The starting design is an 83-residue minibinder that lays two helices against a DUF302 domain-containing protein from Mucilaginibacter. All structures and binding effects described here are computed, and none has been measured.

Target: METIITIKHRALTIDADFKQFNKKMVSLLGAIGKEDFDLIKSHPEIAQSHLRSLGGFEDLILFGVQEHGALLRLDGQNKNAIQYILGNPLIALQMTRHDVRAALYAPLRILVYETATGQITIEYDLPSTLFGQFGNPEILEIGLLLDQKLEKLVNESVNRSVR

Starting design: GLREEFRELRELLVRLHEANFRRPANTLAYFMFGEDSDGDFDVDDLDDDDRETVLAVERRNIRSLERVMEELDEFEEEELRRQ

In silico complex, binder last:
């Protein structure tokens, strides 16, 4: 069965250096790996405390990056582009506990790429519209909070000061 | 015994947090040095901004470990009282 959903998409072009923006963004995010999730099975008593400790700015954690610029170079294009996969597994739990379908959109994705004029564009789908499709006001509330967290992350990453 | 189990768990948490410093450090090295970086660099060779960035990540990682260790200490104390 196929359905149509409506989402809001944000694209922001800013006068910032690609390397400096991405260094700042990575520096703000926590980190997580498979072994951190293994703790849920082996030591469930402290798993939430451990996962909570991993959050960075706005409790956001970097799950990984996809370097699309490297793929573009295979096609002879010298363009910088990176996809961030980021979020927080405990925030995801607050949604999936009500409706497991929310898991499809967690973790979140942000695309950052360099324009032809040397600016950067940041693009992402608004979490509230992704998570709002399920008709659950508790999930929508968290989606709205995630909208704010992503906006704050992007704004903080534009700041060229290292802090 | 129970003390041994908590000691092993602390050692595991230390290893997890060390990995959680290394992963972002490797990503930063990619932006600092390029695609072929293995994340092996001398902090003293970084410019001031890059050095501060790496040190900020390290300090946050240390604080995160300290917070979970405090919670584990409280949990261990509670469990020992139940014995």
């Amino acid at each position: 069965m196929e359905t149509i959903i409506t989402i809001k998409h944000r694209a922001l072009t800013i006068d910032a250096d690609f390397k400096q923006f991405n260094k700042k963004m990575v520096s703000l995010l926590g980190a997580i790996g498979k072994e951190d999730f293994d703790l849920i099975k082996s030591h469930p008593e402290i798993a939430q405390s451990h996962l909570r400790s991993l959050g960075g700015f706005e409790d956001l954690i970097l799950f990984g990056v996809q370097e699309h610029g490297a793929l573009l170079r295979l096609d002879g294009q010298n363009k910088n582009a990176i996809q961030y996969i980021l979020g927080n597994p405990l925030i995801a739990l607050q949604m999936t506990r009500h409706d497991v379908r929310a898991a499809l959109y967690a973790p979140l994705r942000i695309l950052v790429y360099e324009t032809a004029t040397g600016q950067i564009t940041i693009e992402y789908d608004l979490p509230s519209t992704l998570f709002g499709q399920f008709g659950n006001p508790e999930i929508l509330e968290i989606g709205l909070l995630l909208d704010q967290k992503l906006e704050k992350l992007v704004n903080e990453s534009v700041n060229r000061s290292v802090r | 015994g129970l003390r041994e189990e908590f000691r092993e768990l602390r050692e595991l948490l230390v290893r997890l947090h060390e990995a959680n410093f290394r992963r972002p450090a490797n990503t930063l090295a990619y932006f600092m040095f390029g695609e072929d970086s293995d994340g092996d660099f001398d902090v003293d060779d970084l410019d001031d901004d890059d050095r501060e960035t790496v040190l900020a990540v390290e300090r946050r990682n240390i604080r995160s470990l300290e917070r979970v260790m405090e919670e584990l200490d409280e949990f261990e104390e509670e469990e020992l009282r139940r014995q």

The binder's first helix runs from L9, against target H43 and I46, through L16 and N20, near the acidic target residues E35 and D36, to L28 and F31, which rest on the target helix carrying K23. The second helix pairs D50 with target K23, hydrogen-bonds through R60 to the target backbone, and continues along target S53, S49 and E45. Each variant below mutates the parent, the best design so far, beginning with this one.

## Variant 1: L16->Y and T53->V

Binder L16 lies against target E35, L39 and H50, while T53 only grazes target K23 and S27. When both mutations are modeled, the complex is destabilized, and the parent stays. Y16 keeps E35 and L39 but loses H50, and V53 remains peripheral. The ring may fit this site less well than leucine, and it brings no charge to complement the nearby acids.

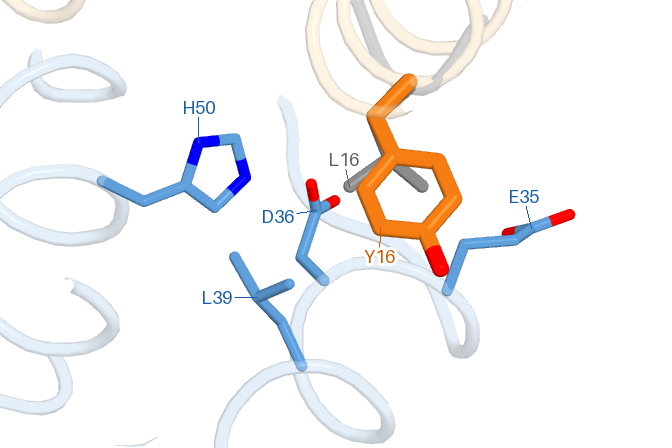
L16->Y beside target E35, D36, L39 and H50, with the old side chain gray, the new one orange and target residues blue. Throughout, dashed lines are the polar contacts of just the one model drawn; a bond that most other predictions lack is treated as absent in the text.

## Variant 2: L16->R and P24->I

Binder L16 touches target E35, L39 and H50, and P24 touches only target A31. With these mutations, predicted binding rises sharply, and this variant becomes the parent. R16 still lies along E35 and H50 and forms salt bridges with target E35 and D36. I24 spreads over target V26, G30, A31 and L62. Charge pairing probably helps, as may replacing a helical proline with a larger hydrophobic residue, but the two effects are not separated.

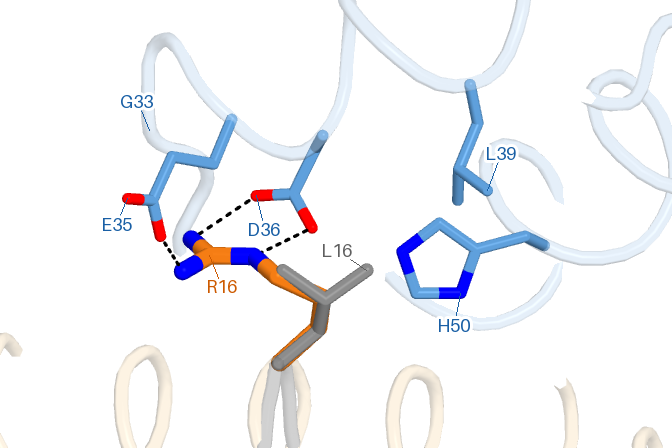
L16->R with target G33, E35, D36, L39 and H50.

## Variant 3: L13->F and N20->R

Binder L13 rests on target H50, while N20 touches target A31 and hydrogen-bonds to target D36. The predicted outcome is a large loss of affinity, so neither mutation is kept. F13 adds target I46, and R20 contacts target A31 and L54. However, target D36 loses both its bond to position 20 and its salt bridge with binder R16. A second, bulky cation seems to disrupt this polar network, though F13 may share the blame.

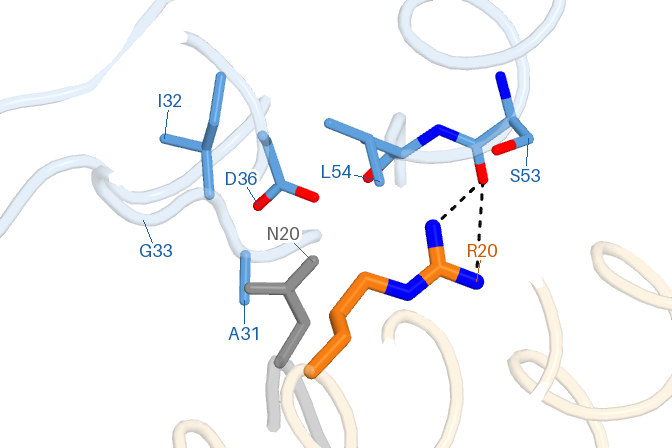
N20->R with target A31, I32, G33, D36, S53 and L54.

## Variant 4: L9->A and I24->L

Binder L9 meets target H43 and I46, and I24 covers target V26, G30, A31 and L62. In the model, the complex is about as stable after these mutations, and the parent stands. A9 scarcely reaches its partners, and L24 retains only G30 and A31. These lost contacts appear dispensable, or are offset as binder L13 settles against target I46.

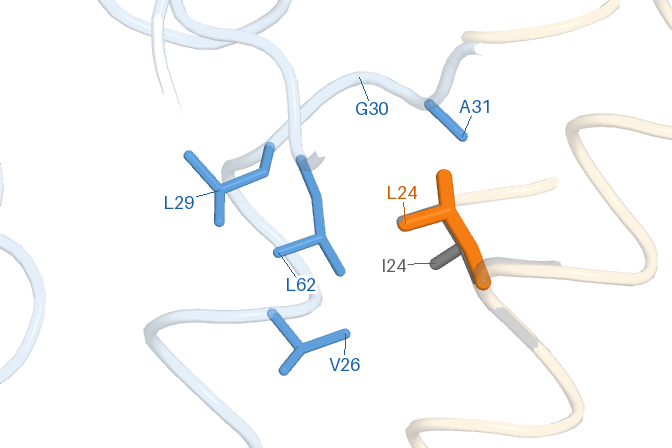
I24->L with target V26, L29, G30, A31 and L62.

## Variant 5: E52->I and V57->D

Binder E52 brushes target V162, and V57 sits on target S27. Predicted binding drops steeply, and the variant is discarded. No reliable bound arrangement emerges, so there are no new contacts to interpret. Burying a carboxylate in place of valine could be costly, and aspartate is a poor helix former, but an effect of I52 cannot be excluded.

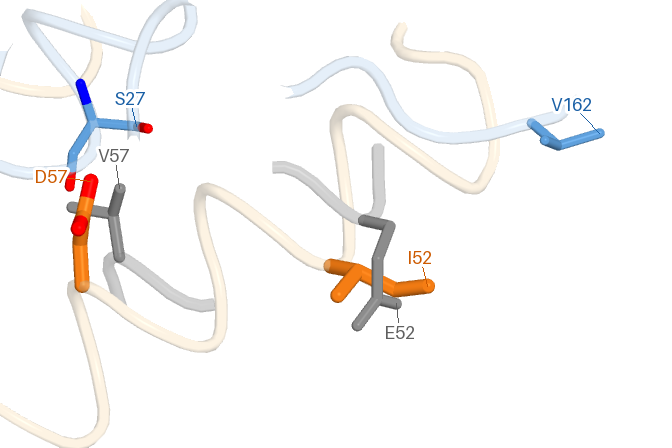
V57->D and E52->I with target S27 and V162.

## Variant 6: I24->V and M32->R

Binder I24 spans target V26, G30, A31 and L62, while M32 leans on target K23. The prediction is a large loss of affinity, leaving the parent in place. V24 touches only A31, and R32 finds no lasting partner. Since L24 also gave up contacts without an evident cost, suspicion falls more on R32, which brings positive charge to a position beside a target lysine.

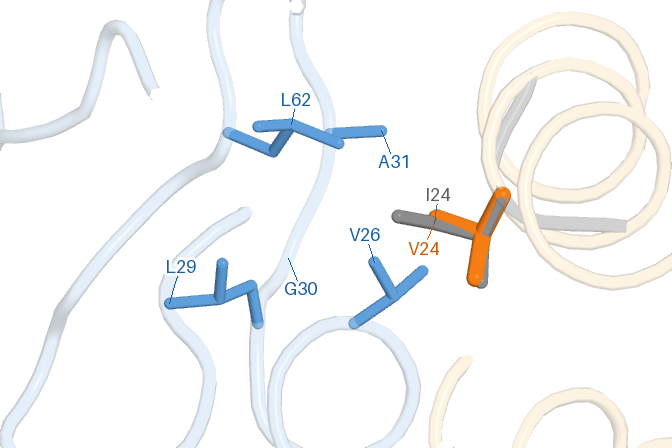
I24->V with target V26, L29, G30, A31 and L62.

## Variant 7: F31->L and F75->Y

Binder F31 contacts target N22, K23, V26 and I82, and F75 lies on target E45. Modeling these mutations leaves the stability of the complex essentially unchanged, and they are not adopted. L31 loses only I82, while Y75 keeps E45 and adds target I46. Position 31 apparently does not require an aromatic ring.

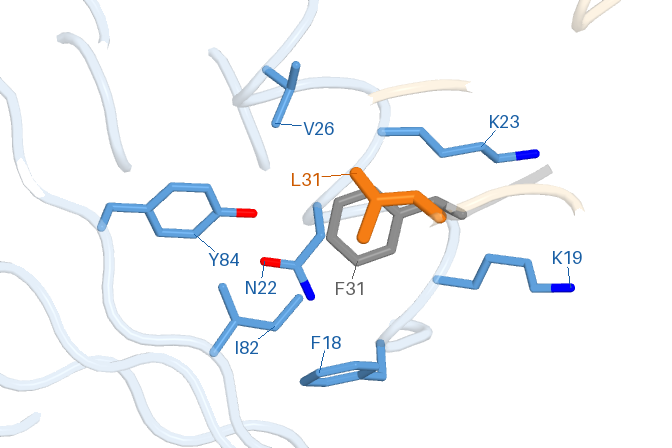
F31->L with target F18, K19, N22, K23, V26, I82 and Y84.

## Variant 8: R23->Q and S64->F

Binder R23 touches target A31 and hydrogen-bonds to the backbone of target I32. S64 sits against target S53 and bonds to its backbone. Given these mutations, computed binding drops, and the parent is retained. Q23 preserves both of arginine's interactions, whereas F64 touches S53 without a hydrogen bond. A large ring where the binder passes so close to the target may cause crowding.

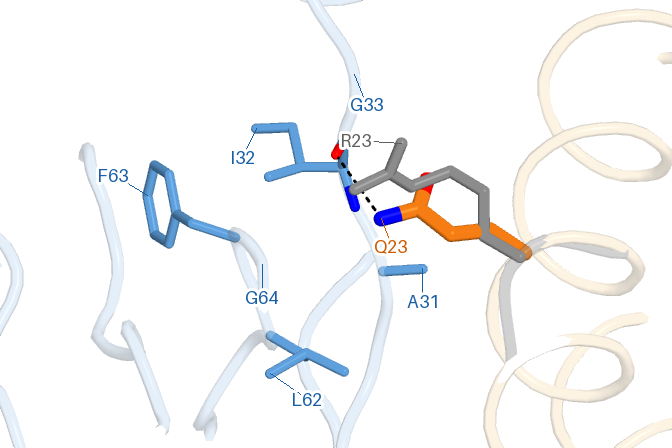
R23->Q with target A31, I32, G33, L62, F63 and G64.

## Variant 9: Y30->P and E35->R

Binder Y30 lies against target E67, and the binder's loop residue E35 forms a salt bridge with target R73. No real change in affinity is predicted, so the parent stays. P30 loses steady contact, and R35 lies against the like-charged R73 while hydrogen-bonding to target N78. Tolerance of such drastic changes suggests that this edge contributes little, although the new bond may compensate.

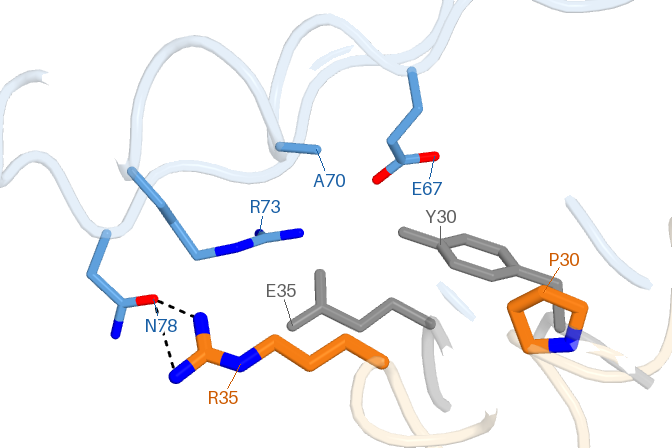
E35->R and Y30->P with target E67, A70, R73 and N78.

## Variant 10: T27->Q and S64->G

Binder T27 touches target V26, and S64 contacts target S53 and bonds to its backbone. When these mutations are modeled, the complex is stabilized, making this the new parent. Q27 reaches target V65 as well as V26. G64 has little contact with S53, but binder H17 now lies against target S53 and L54, and R60 against target G56. Removing a side chain may let the helices settle closer, which would fit the result with F64, though glutamine's reach could matter as much.

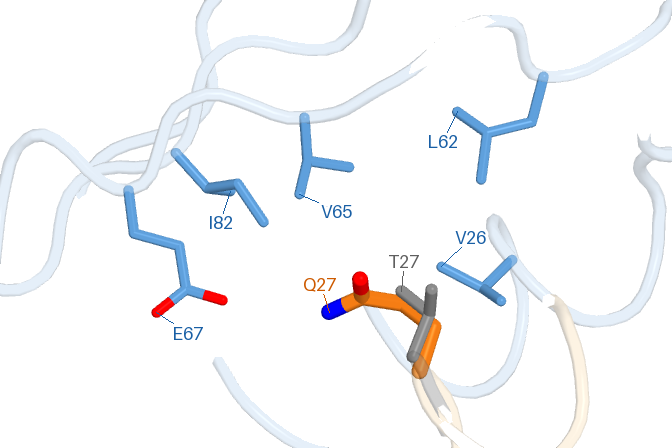
T27->Q with target V26, L62, V65, E67 and I82.

## Variant 11: L13->V and V68->L

Binder L13 rests on target H50, and V68 on target I46, S49, H50 and S53. Predicted binding stays level, and neither mutation is carried forward. V13 keeps H50, while L68 gives up I46, which binder F75 now touches. Both sites seem to accept modest changes in aliphatic size.

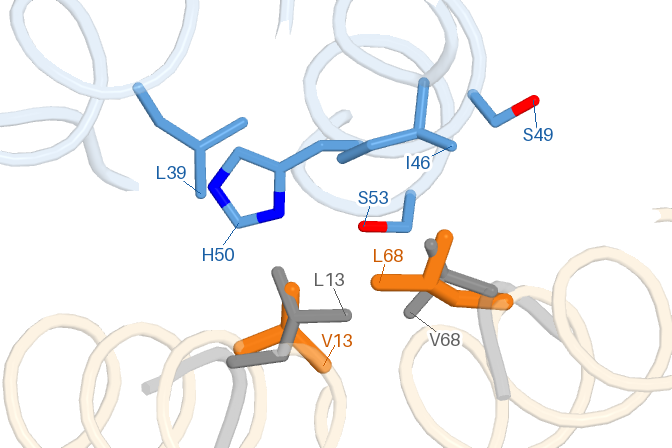
V68->L and L13->V with target L39, I46, S49, H50 and S53.

## Variant 12: L28->Q and V57->Y

Binder L28 sits on target K23, V26 and S27, with V57 also against S27. The computed outcome is a large loss of affinity, and the parent remains. Q28 only skims V26 and S27, and Y57 makes glancing contact with target S27, L29 and A31. Both helices lose their close fit around S27, suggesting that this patch needs compact nonpolar partners. Either mutation could dominate.

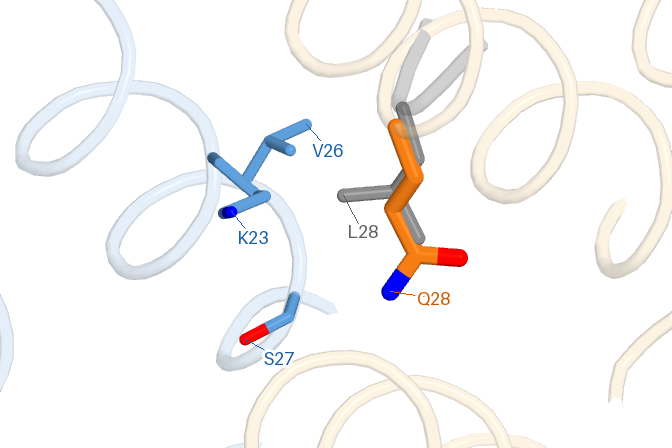
L28->Q with target K23, V26 and S27.

## Variant 13: L9->I and R23->F

Binder L9 touches target H43 and I46. R23 contacts target A31 and bonds to the backbone of target I32 and F63. The modeled complex is largely unaffected, so the parent is kept. I9 retains only H43, and F23 lies on target A31 and L62. Nonpolar contact may make up for the lost hydrogen bonds, and position 23 does not appear to need a charge.

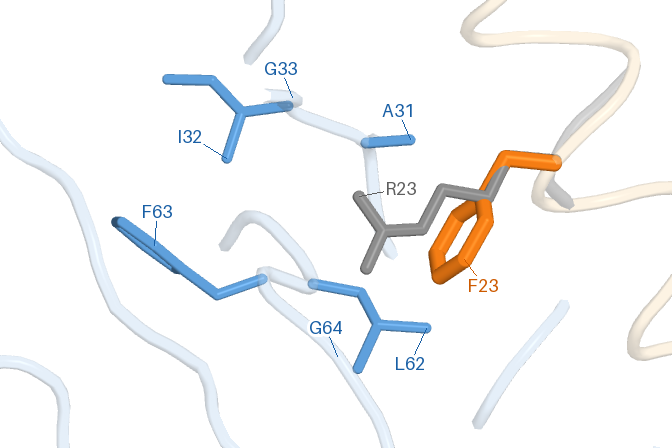
R23->F with target A31, I32, G33, L62, F63 and G64.

## Variant 14: I24->A and F31->R

Binder I24 covers target V26, G30, A31 and L62, and F31 meets target N22, K23, V26 and I82. Expected binding holds steady, and the parent is unchanged. A24 barely reaches A31. R31 loses I82 but forms a salt bridge with target E67, possibly offsetting the lost packing. Tolerance of alanine here hints that R16 matters more than I24 in variant 2, and R32 more than V24 in variant 6.

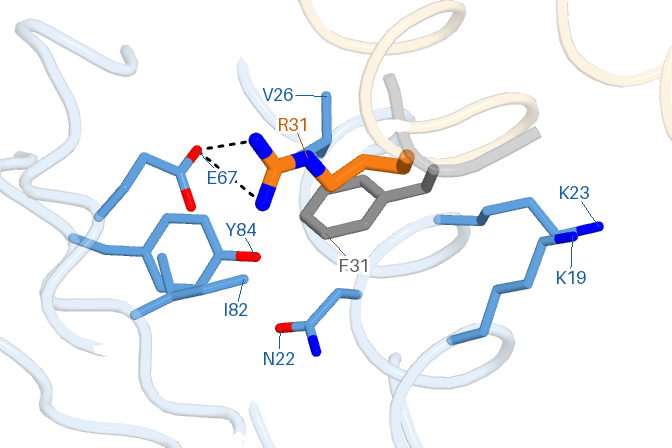
F31->R with target K19, N22, K23, V26, E67, I82 and Y84.

## Variant 15: Y30->F and D50->P

Binder Y30 touches and hydrogen-bonds to target E67, while D50 forms a salt bridge with target K23. A loss of affinity is predicted, and both mutations are dropped. F30 keeps the contact without the bond. P50 has no steady partner, and binder D49 takes over the salt bridge. Because even proline was tolerated at position 30, the likelier cause is P50 disturbing the second helix.

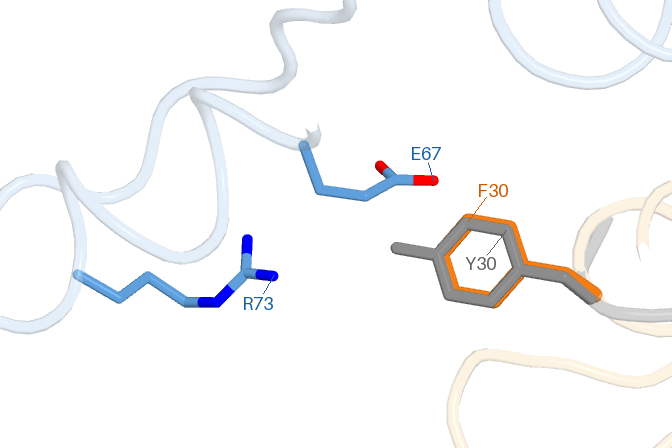
Y30->F with target E67 and R73.

## Variant 16: L9->H and H17->N

Binder L9 contacts target H43 and I46, while H17 bonds to target S53 and lies against S53 and L54. Modeling this pair destabilizes the complex, so the parent stays. H9 keeps both contacts and adds a hydrogen bond to target E45, but N17 loses hold of the target. Binder V68 and L72 also slip off target I46. As position 9 tolerates other substitutions, loss of the H17 ring is the more plausible cause.

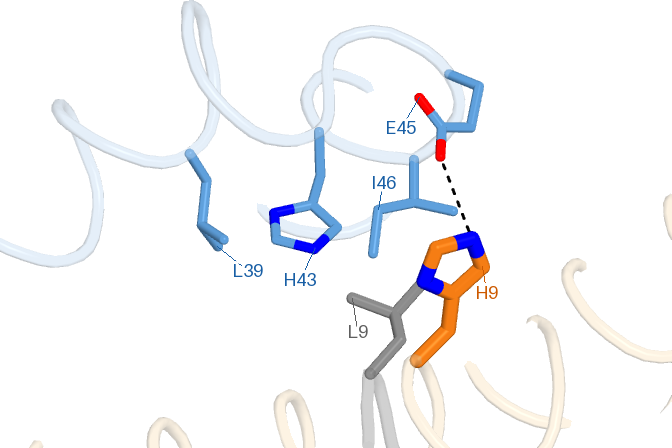
L9->H with target L39, H43, E45 and I46.

## Variant 17: L9->I and F75->L

Binder L9 lies on target H43 and I46, and F75 on target E45. Computed binding stays about level, and the variant is not adopted. I9 again keeps only H43, and L75 still touches E45. This end of the interface seems undemanding about the shape of its hydrophobic side chains.

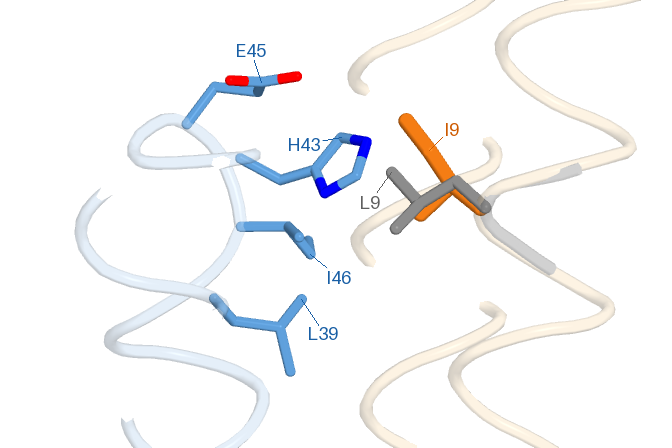
L9->I with target L39, H43, E45 and I46.

## Variant 18: Y30->K and V68->L

Binder Y30 touches and bonds to target E67, and V68 contacts target I46, S49, H50 and S53. The prediction is no appreciable change in affinity, so the parent stands. K30 forms a salt bridge with E67, and L68 again loses I46. A charge pair at this edge, probably exposed to water, seems worth no more than the tyrosine contact it replaces.

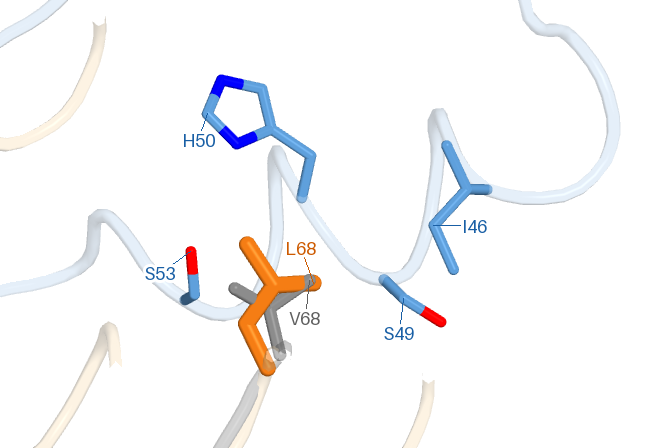
V68->L with target I46, S49, H50 and S53.

## The final design and what the target favors

The best design is variant 10, which carries L16->R, P24->I, T27->Q and S64->G. It is predicted to bind far better than the starting design, with a confidently modeled interface.

Final design: GLREEFRELRELLVRRHEANFRRIANQLAYFMFGEDSDGDFDVDDLDDDDRETVLAVERRNIRGLERVMEELDEFEEEELRRQ

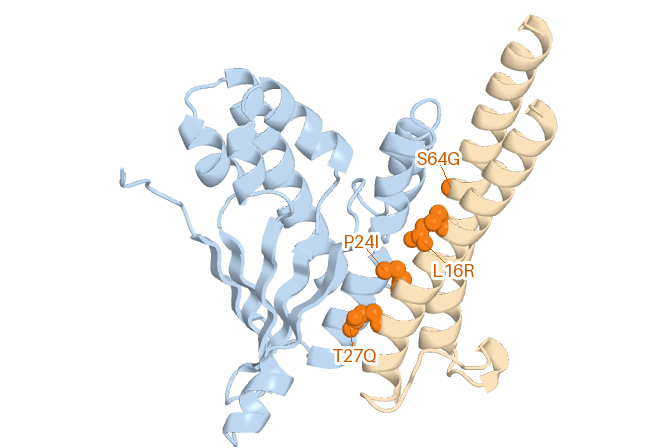
The whole final complex, with the target pale blue, the binder pale orange and the side chains that differ from the start as orange spheres.

Because mutations come in pairs, preferences at single positions are inferences. The predictions favor arginine at binder position 16 to engage target E35 and D36, supported by asparagine at 20, and histidine at 17 against target S53 and L54. They favor compact hydrophobic residues, L28 and V57, around target V26 and S27. Glutamine at 27, reaching target V65, is favored together with glycine at 64, facing target S53.

Isoleucine makes the most extensive contact at binder position 24, although leucine and alanine are tolerated. Positions 9, 13, 68 and 75 accept several nonpolar side chains, and 23, 30 and 31 accept quite different chemistries, with no predicted gain.

The predictions argue against tyrosine at binder position 16, a second arginine at 20, arginine at 32 near target K23, proline at 50 and bulk at 64. They also argue against polar or oversized replacements at 28 and 57, where the two helices meet target S27.